Target, an RsbT co-antagonist protein RsbRD N-terminal domain-containing protein from Chlorobiaceae: MTRAWEQIVKENRNVLLERWTSSVVAMLPGGMSHGSLVATAIAEELGVLLDAVADRSMQAAEPIMRITRILAVQDIPPSKSLSILFMLKGMIEALPVECDHPCRDRLEELTLQAFDSYMKHRETIYQIKYDEARRKMHMALRRAEA

Starting design, a 71-residue minibinder: MVEEVSKRIEELKEIVKEASKDEEPDEEAVEEADKEVDEFLEKSKKLGFSENEILIFLVLIKVGAGLFISN

A model of the two together, with the target as the first chain:
């Protein structure tokens, strides 16, 4: 019997997570390596997301939200940021195990959710940056009047 | 040091949330809360956190305090 790709992911969780985390952390700007605050947060959330990829009873929205927030702050372009799910697809398909159906539909679904989340983060980050610029300008004007 | 940063972020979320809880918040209270956030971000910069890490801290504080919509 061929095996469900979800079961294959669960059985190979640690290898997939190690490879996936290494590839995603490599996208971060220079000076961020394994052990940094950002890299540690990414590794934790990728583990949660990987479990939700293979198990629809687990919520993927939270780890997607947290990962895409980090990537959006890092100014990693949306095409590169969203490619993390295509990386995982390739890693699952590279495993030397026959499976009964492709993981493509699941990973495409999650990529669309990540796109929505990434775009909302970009909007919020711009709003925060705008508010910070206004606040600092108002403080500078008050000091000039004193 | 990661634990100290995380603890301070949670404290600042509450400080900012409290200062901004009213429909017409006291400007002096909001300014004082913002100064506490600025102090934390400057201390974090001196500890060697990158500009992007500092931005993450700011985003976490402001979103966590309920000032901006998150998904």
């Amino acid at each position: 019997m061929t095996r469900a790709w979800e079961q294959i992911v669960k059985e190979n969780r640690n290898v997939l997570l190690e490879r996936w985390t290494s590839s995603v952390v490599a996208m971060l700007p220079g000076g961020m390596s394994h052990g940094s605050l950002v890299a540690t947060a990414i590794a934790e959330e990728l583990g949660v997301l990987l479990d939700a990829v293979a198990d629809r009873s687990m919520q993927a929205a939270e780890p997607i939200m947290r990962i895409t927030r980090i990537l959006a702050v890092q100014d990693i372009p949306p095409s590169k940021s969203l490619s993390i799910l295509f990386m995982l697809k390739g890693m699952i398909e590279a495993l030397p195990v026959e499976c009964d159906h492709p993981c493509r539909d699941r990973l495409e679904e999650l990529t669309l959710q990540a796109f929505d989340s990434y775009m909302k983060h970009r909007e919020t980050i711009y709003q925060i940056k705008y508010d910070e610029a206004r606040r600092k300008m108002h403080m500078a004007l008050r000091r000039a009047e004193a | 040091m990661v634990e100290e940063v995380s603890k301070r972020i949670e404290e600042l979320k509450e400080i900012v949330k409290e200062a901004s809880k009213d429909e017409e918040p006291d400007e002096e209270a909001v300014e004082e809360a913002d100064k506490e956030v600025d102090e934390f971000l400057e201390k974090s910069k001196k500890l060697g956190f990158s500009e992007n890490e500092i931005l993450i801290f700011l985003v976490l504080i402001k979103v966590g305090a309920g000032l901006f919509i998150s998904n």

The site is mostly helical. The target offers nonpolar side chains at Leu37, Val38, Ile70, Val73 and Ile128, and a charged stretch that includes Asp131, Glu132, Arg135 and Arg142. The binder lays its third helix across the nonpolar surface, faces the arginines with its second helix, and extends its C-terminal loop toward target Lys120 and Thr124. All structures and binding effects here are computed predictions, not experimental measurements.

Binder Val59, in the third helix, rests against target Ile128. Is there any binding benefit from V59A? None; it is a predicted liability. The mutant cannot be placed on the target with confidence, so its contacts are unknown. Alanine is probably too small to fill the space that valine occupies, and the starting design stays.

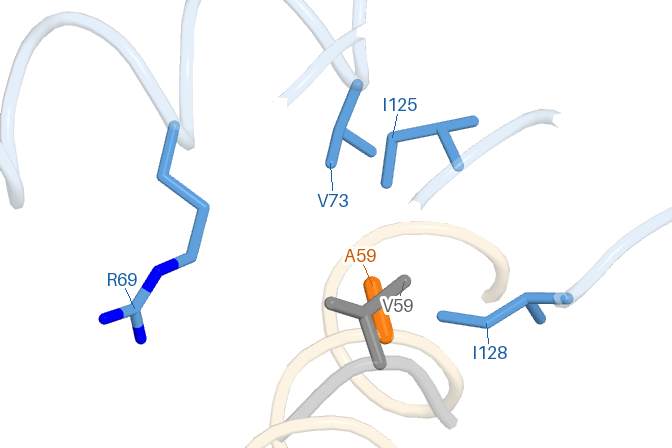
V59A near target Val73 and Ile128, with the old side chain gray, the new one orange and target residues blue. Dashes in these pictures mark polar contacts in a single prediction; the text counts only contacts that most of the models share.

Binder Ile69, in the C-terminal loop, makes a backbone hydrogen bond to target Thr124. After I69P, does the binder hold the target more or less avidly? More avidly, the prediction suggests, and this becomes the best design so far. Proline gives up the hydrogen bond and only grazes target Thr124 and Gln127. Elsewhere, binder Asn71 gains contact with target Met65, while binder Asp34 loses its salt bridge to target Arg135. Proline's restricted backbone may set the loop in a useful shape.

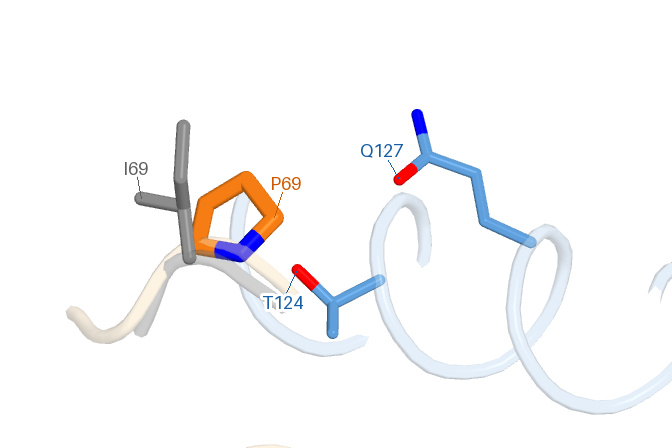
I69P beside target Thr124 and Gln127.

Binder Ile56, in the third helix, lies against target Ile70 and Val73. Is binding preserved, improved or reduced following I56Y? Greatly improved, as modelled, and the mutation is carried forward with I69P. Tyrosine keeps both partners and also reaches target Leu37 and Val38. Binder Val5 now meets target Leu37, and binder Val59 meets target Val73, although binder Asn52 and Asn71 lose hydrogen bonds. The ring likely bridges neighboring nonpolar patches, burying enough surface to outweigh those losses.

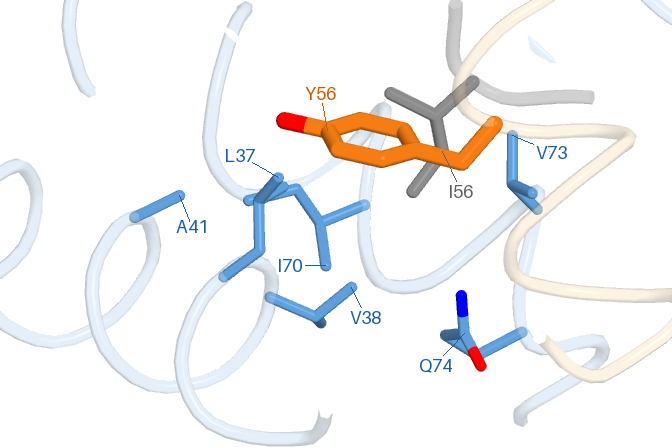
I56Y among target Leu37, Val38, Ile70 and Val73.

Binder Tyr56 now spans target Leu37, Val38, Ile70 and Val73. Does Y56N bring any benefit? None; predicted binding is far worse, so tyrosine stays. Asparagine retains only Val73, and binder Lys62 loses its packing against target Ile128. A short polar side chain apparently cannot cover this broad hydrophobic surface.

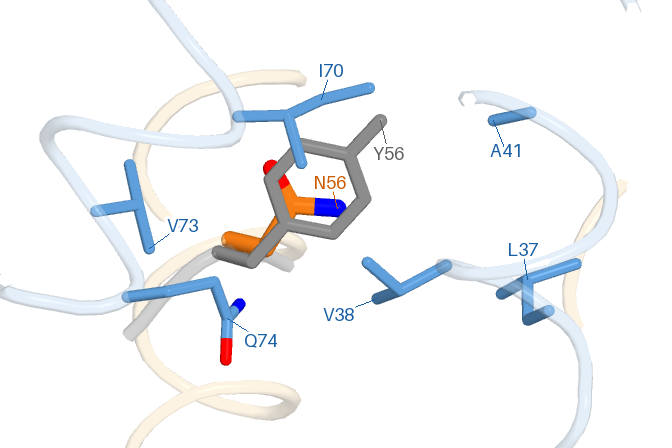
Y56N among target Leu37, Val38, Ile70 and Val73.

Binder Ser6, in the first helix, just brushes target Leu37. After S6K, is binding more or less avid? Apparently neither; the prediction is about the same, and the mutant is set aside. Lysine also only brushes Leu37, which suggests a peripheral position. Binder Asn71 loses contact with target Met65 and Ser117 at no evident cost.

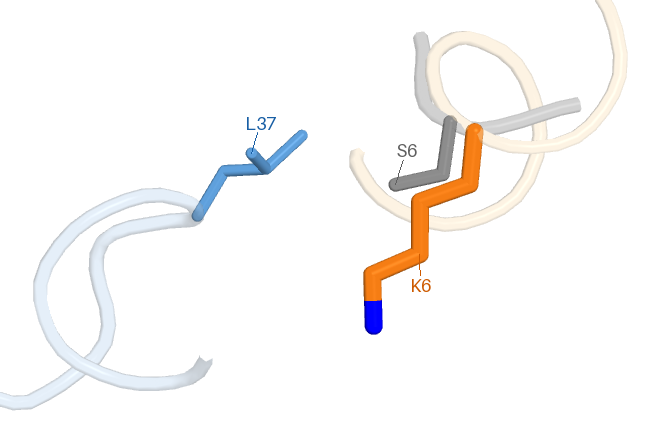
S6K beside target Leu37.

Binder Asp38, in the second helix, forms a salt bridge with target Arg135 while sitting near the like charge of target Glu132. Does D38E preserve, improve or reduce binding? It reduces predicted binding, and aspartate is kept. Glutamate makes no lasting target contact. Since the charge is unchanged, the extra methylene probably puts the carboxylate out of position for the arginine.

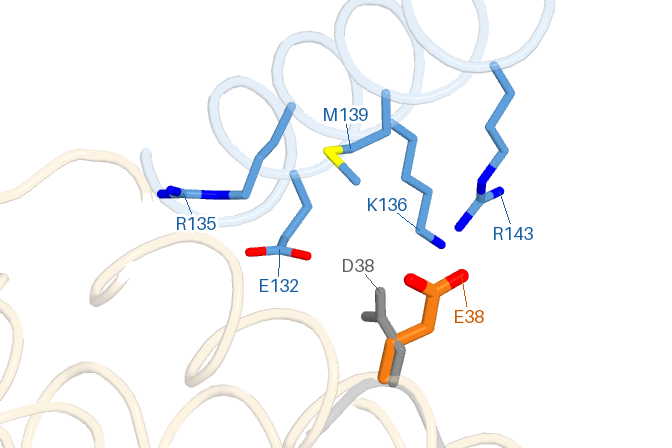
D38E near target Glu132, Arg135 and Lys136.

Binder Asn71, the last residue, touches target Met65 and Ser117 and hydrogen-bonds to the serine. Is anything gained from N71S? No benefit and no harm are predicted, so asparagine stays. Serine makes only glancing contact with target Met65, Ser117, Lys120 and His121. The asparagine's interactions seem to be worth little, as is common at a mobile chain end.

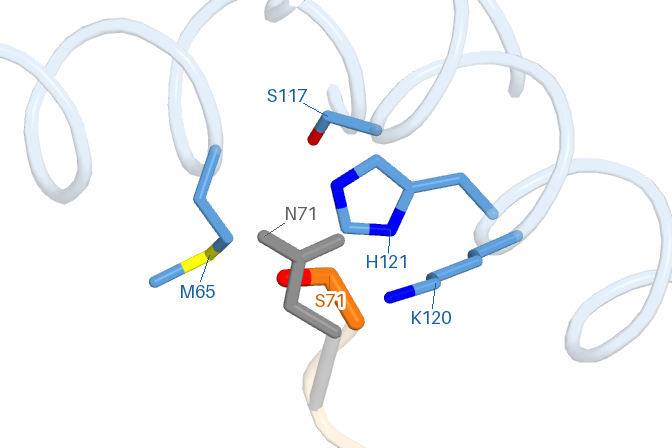
N71S near target Met65, Ser117, Lys120 and His121.

With binder Asn71 again against target Met65 and Ser117, does N71L make binding more or less avid? Less avid, by the computation, and the mutant is dropped. Leucine lies against target Lys120 instead. Because serine loosens the original contacts without penalty, the cost more likely comes from putting a bulky nonpolar group in largely polar surroundings.

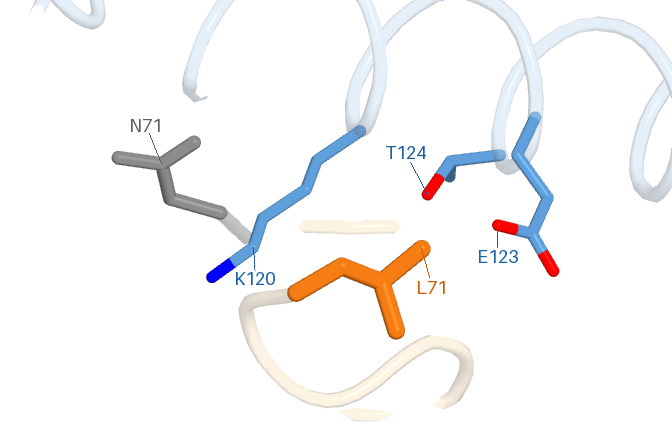
N71L near target Lys120, Glu123 and Thr124, with the old binder laid onto the new pose.

Binder Leu55 contacts target Val73 and Lys129, and binder Tyr56 covers target Leu37, Val38, Ile70 and Val73. In the loop, binder Phe68 lies on target Thr124, Gln127, Ile128 and Asp131. Is binding preserved, improved or reduced following L55Y/Y56D/F68Y? Sharply reduced in the prediction, so the best design so far stands.

Tyr55 and Tyr68 keep their predecessors' partners, and Tyr68 adds a hydrogen bond to target Asp131, but Asp56 scarcely reaches the target. Binder Asp34 regains its bridge to target Arg135, while binder Lys62 leaves target Ile128. Given the result of Y56N, trading the ring at 56 for a small charged group is the likeliest cause, though this mutant cannot separate the three mutations.

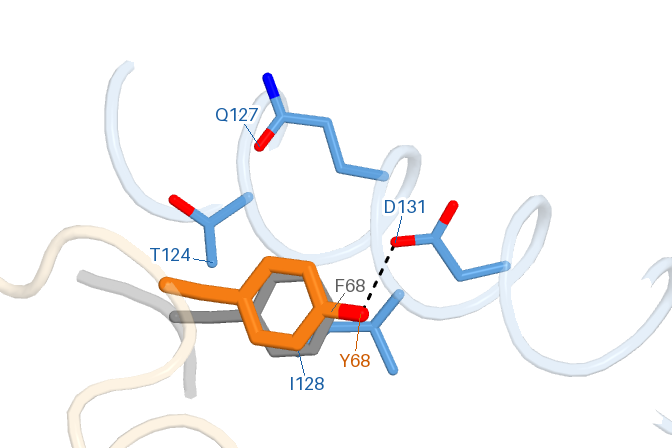
F68Y, from L55Y/Y56D/F68Y, beside target Thr124, Gln127, Ile128 and Asp131.

Binder Leu58, in the third helix, sits against target Ile128 and Glu132. Any binding benefit from L58K? None; it is a large predicted liability, and leucine stays. Lysine keeps both contacts and even forms a salt bridge with Glu132. Polar contacts shift elsewhere: binder Asp34 bridges to target Arg135 and binder Asn52 hydrogen-bonds to target Gln74, while binder Glu31 loses target Arg142. The new ion pairs probably cannot repay the cost of stripping water from a charge beside Ile128.

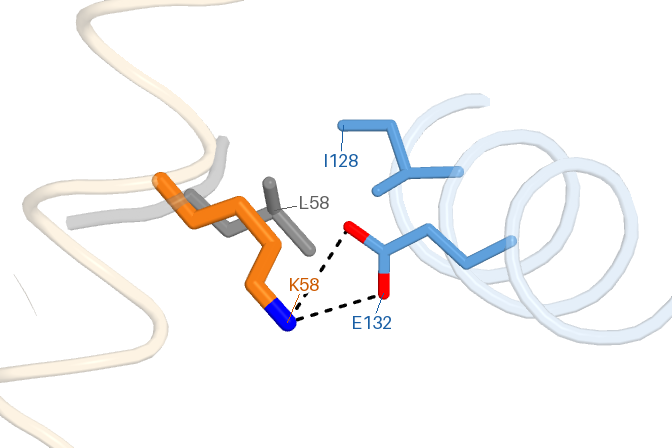
L58K beside target Ile128 and Glu132.

Binder Asn52, early in the third helix, leans on target Gln74. After N52V, does the binder bind more or less avidly? Far less avidly, it seems from the model, so the mutation is not kept. Valine still touches Gln74 and adds target Val73, so the contacts do not explain the loss. A polar side chain may suit this spot better, or the branched valine may sit poorly in the helix.

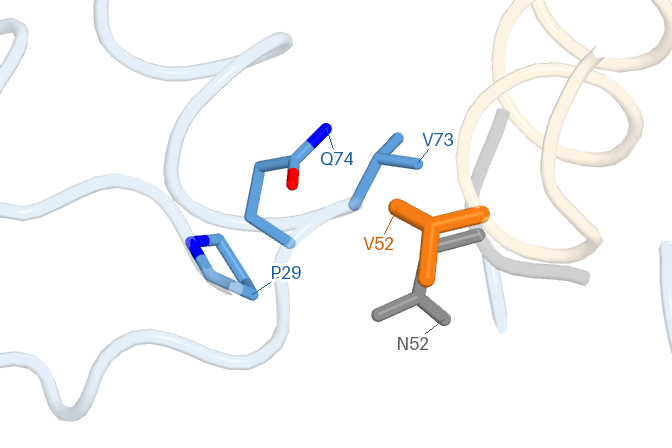
N52V near target Pro29, Val73 and Gln74.

Binder Glu31, in the second helix, forms a salt bridge with target Arg142. Is binding preserved, improved or reduced by E31Q? Preserved, as computed, and the best design so far is unchanged. Glutamine only skims the arginine. The bridge is probably exposed to water, where an ion pair often contributes little.

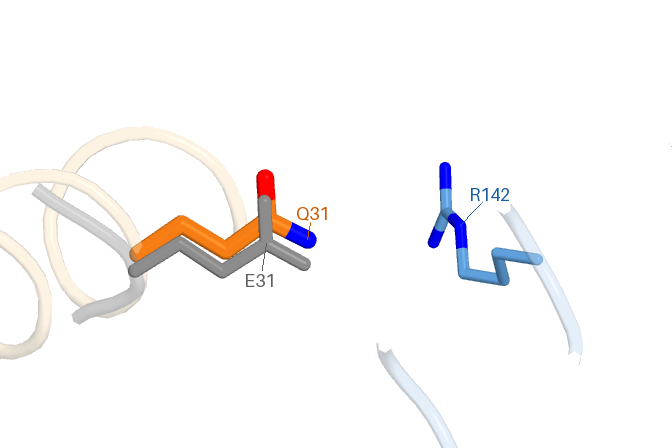
E31Q beside target Arg142.

Binder Glu31 pairs with target Arg142, and binder Asn71 meets target Met65 and Ser117. Binder Lys62, in the third helix, touches target Ile128 and bridges to target Glu132, close to the like charge of target Arg135. Does E31K/K62L/N71P offer any benefit? None; the predicted harm is large, and the mutant is discarded. No reliable bound arrangement emerges. Repulsion from Arg142, loss of the partner for Glu132 and a constrained chain end could all contribute, but none can be singled out.

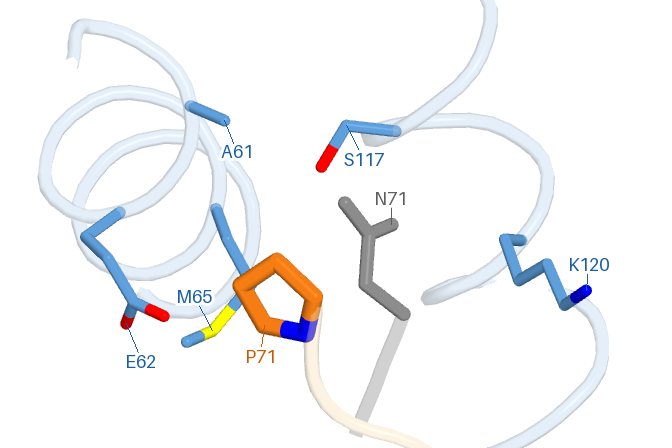
N71P near target Met65, Ser117 and Lys120, with the triple mutant laid onto the earlier design's pose.

Binder Glu53, in the third helix, rests on Met32 in a target loop. After E53F, is binding more or less avid? Much less avid, the model indicates, and glutamate stays. Phenylalanine keeps Met32 and adds target Val38, but binder Val5 comes away from target Leu37, and binder Val59 from target Val73. The ring may gain its local contact at the expense of the wider fit.

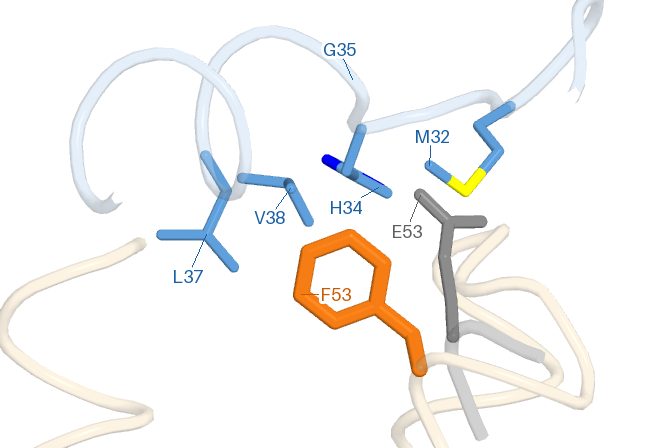
E53F near target Met32, Leu37 and Val38.

Starting again from binder Glu53 on target Met32, does E53K preserve, improve or reduce binding? It greatly reduces predicted binding and is not adopted. Lysine still touches Met32, but binder Val5 loses target Leu37 and binder Lys62 loses target Ile128. Both an aromatic and a basic replacement disturb packing elsewhere, so glutamate may help seat the binder in a way its direct contact does not reveal.

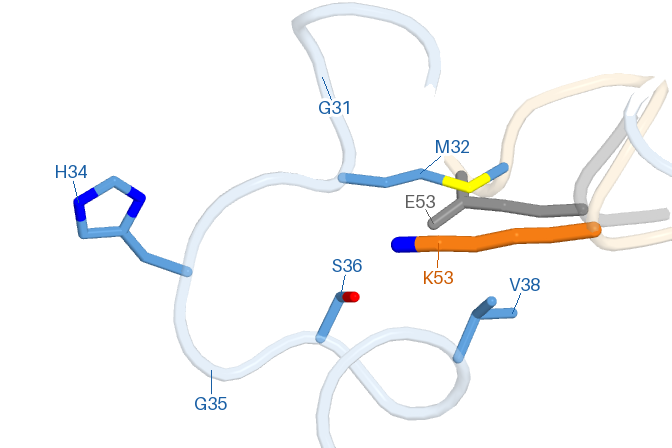
E53K near target Met32, Ser36 and Val38.

Binder Asp38 still pairs with target Arg135, close to target Glu132. Is there a benefit from D38W? None; it is a severe liability in the prediction, and aspartate remains. Tryptophan finds no stable partner. Binder Asp34 picks up a bridge to Arg135, but binder Phe68 and Asn71 lose packing against target Asp131 and Ser117, respectively. Together with D38E, this suggests that the position needs a short acidic side chain.

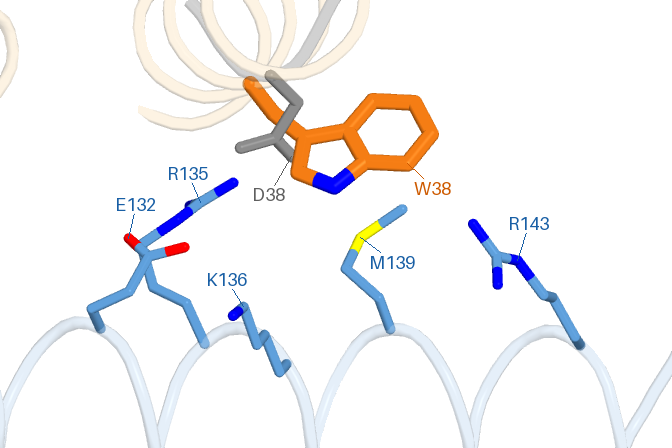
D38W near target Glu132, Arg135, Lys136 and Met139.

Binder Ser6 grazes target Leu37, binder Glu24 sits in a loop with no regular target contact, and binder Phe68 lies on target Thr124, Gln127, Ile128 and Asp131. After S6K/E24D/F68Y, does the binder bind more or less avidly? More avidly, by prediction, and all three mutations enter the best design so far.

Lys6 remains marginal and Asp24 has no steady partner, while Tyr68 keeps the ring's contacts and hydrogen-bonds to target Asp131. Binder Asp34 bridges to target Arg135, and binder Lys62 loses both its packing on target Ile128 and its proximity to that arginine. S6K alone is neutral, and the new hydroxyl is the most plausible contributor, but F68Y is not tested by itself.

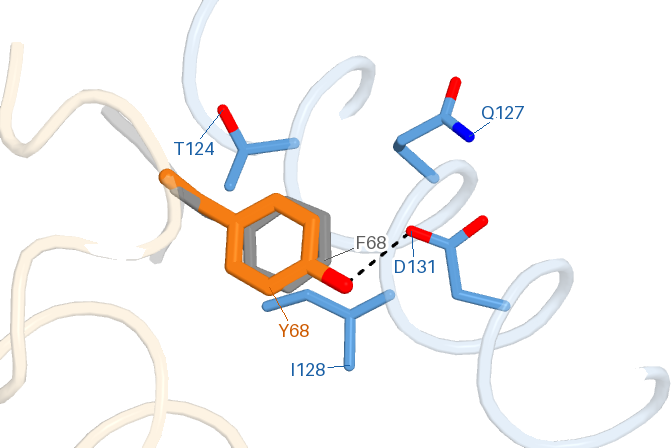
F68Y, from S6K/E24D/F68Y, beside target Thr124, Gln127, Ile128 and Asp131.

Binder Lys45, in the second helix, has no persistent contact with the target. Is binding preserved, improved or reduced following K45E? Preserved, according to the model, and the mutation is not carried forward. Glutamate likewise finds no partner, so the charge reversal probably lies too far from the interface to matter.

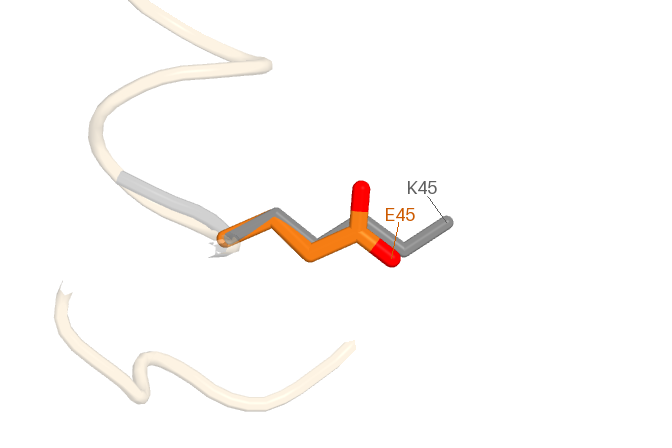
K45E, with no target residue close enough to be drawn.

The best design overall carries S6K/E24D/I56Y/F68Y/I69P. It is predicted to bind far better than the starting design, with a confidently modelled interface.

Its sequence: MVEEVKKRIEELKEIVKEASKDEDPDEEAVEEADKEVDEFLEKSKKLGFSENEILYFLVLIKVGAGLYPSN

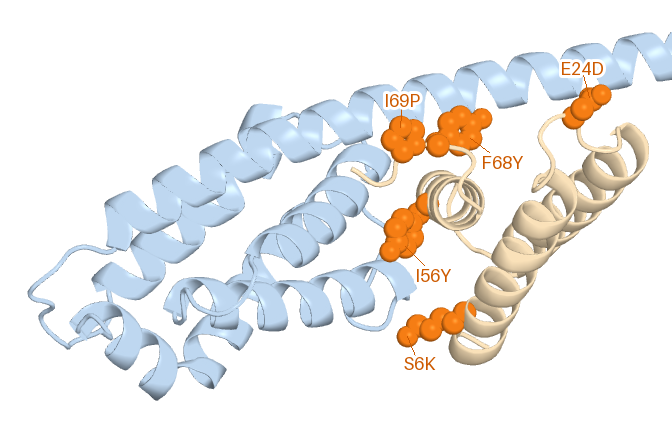
The whole final complex, with the target pale blue, the binder pale orange and side chains that differ from the start as orange spheres.

The predictions favor a binder whose third helix covers the target's nonpolar surface closely. The clearest preference is for tyrosine at binder position 56, spanning target Leu37, Val38, Ile70 and Val73. Beside it, hydrophobic Leu58 and Val59 meet target Ile128, while Val2, Val5 and Phe57 gather around target Leu37. Around this core, the favored binder residues are polar: Asn52 by target Gln74, Glu53 by target Met32, and the short acid Asp38 facing target Arg135. Binder Lys62 pairs with target Glu132, though its separate value is untested. In the C-terminal loop, proline is favored at 69, and probably tyrosine at 68 for its hydrogen bond to target Asp131.

The binder tolerates lysine at 6, glutamine at 31, glutamate at 45 and serine at 71. The predictions argue against shrinking 56 or 59, placing a positive charge at 58, enlarging 38, reversing the charge at 53, and making 52, 53 or 71 hydrophobic. They favor added bulk where it joins the target's nonpolar patches, and polar side chains at the rim, even where a hydrophobic replacement would touch more of the target.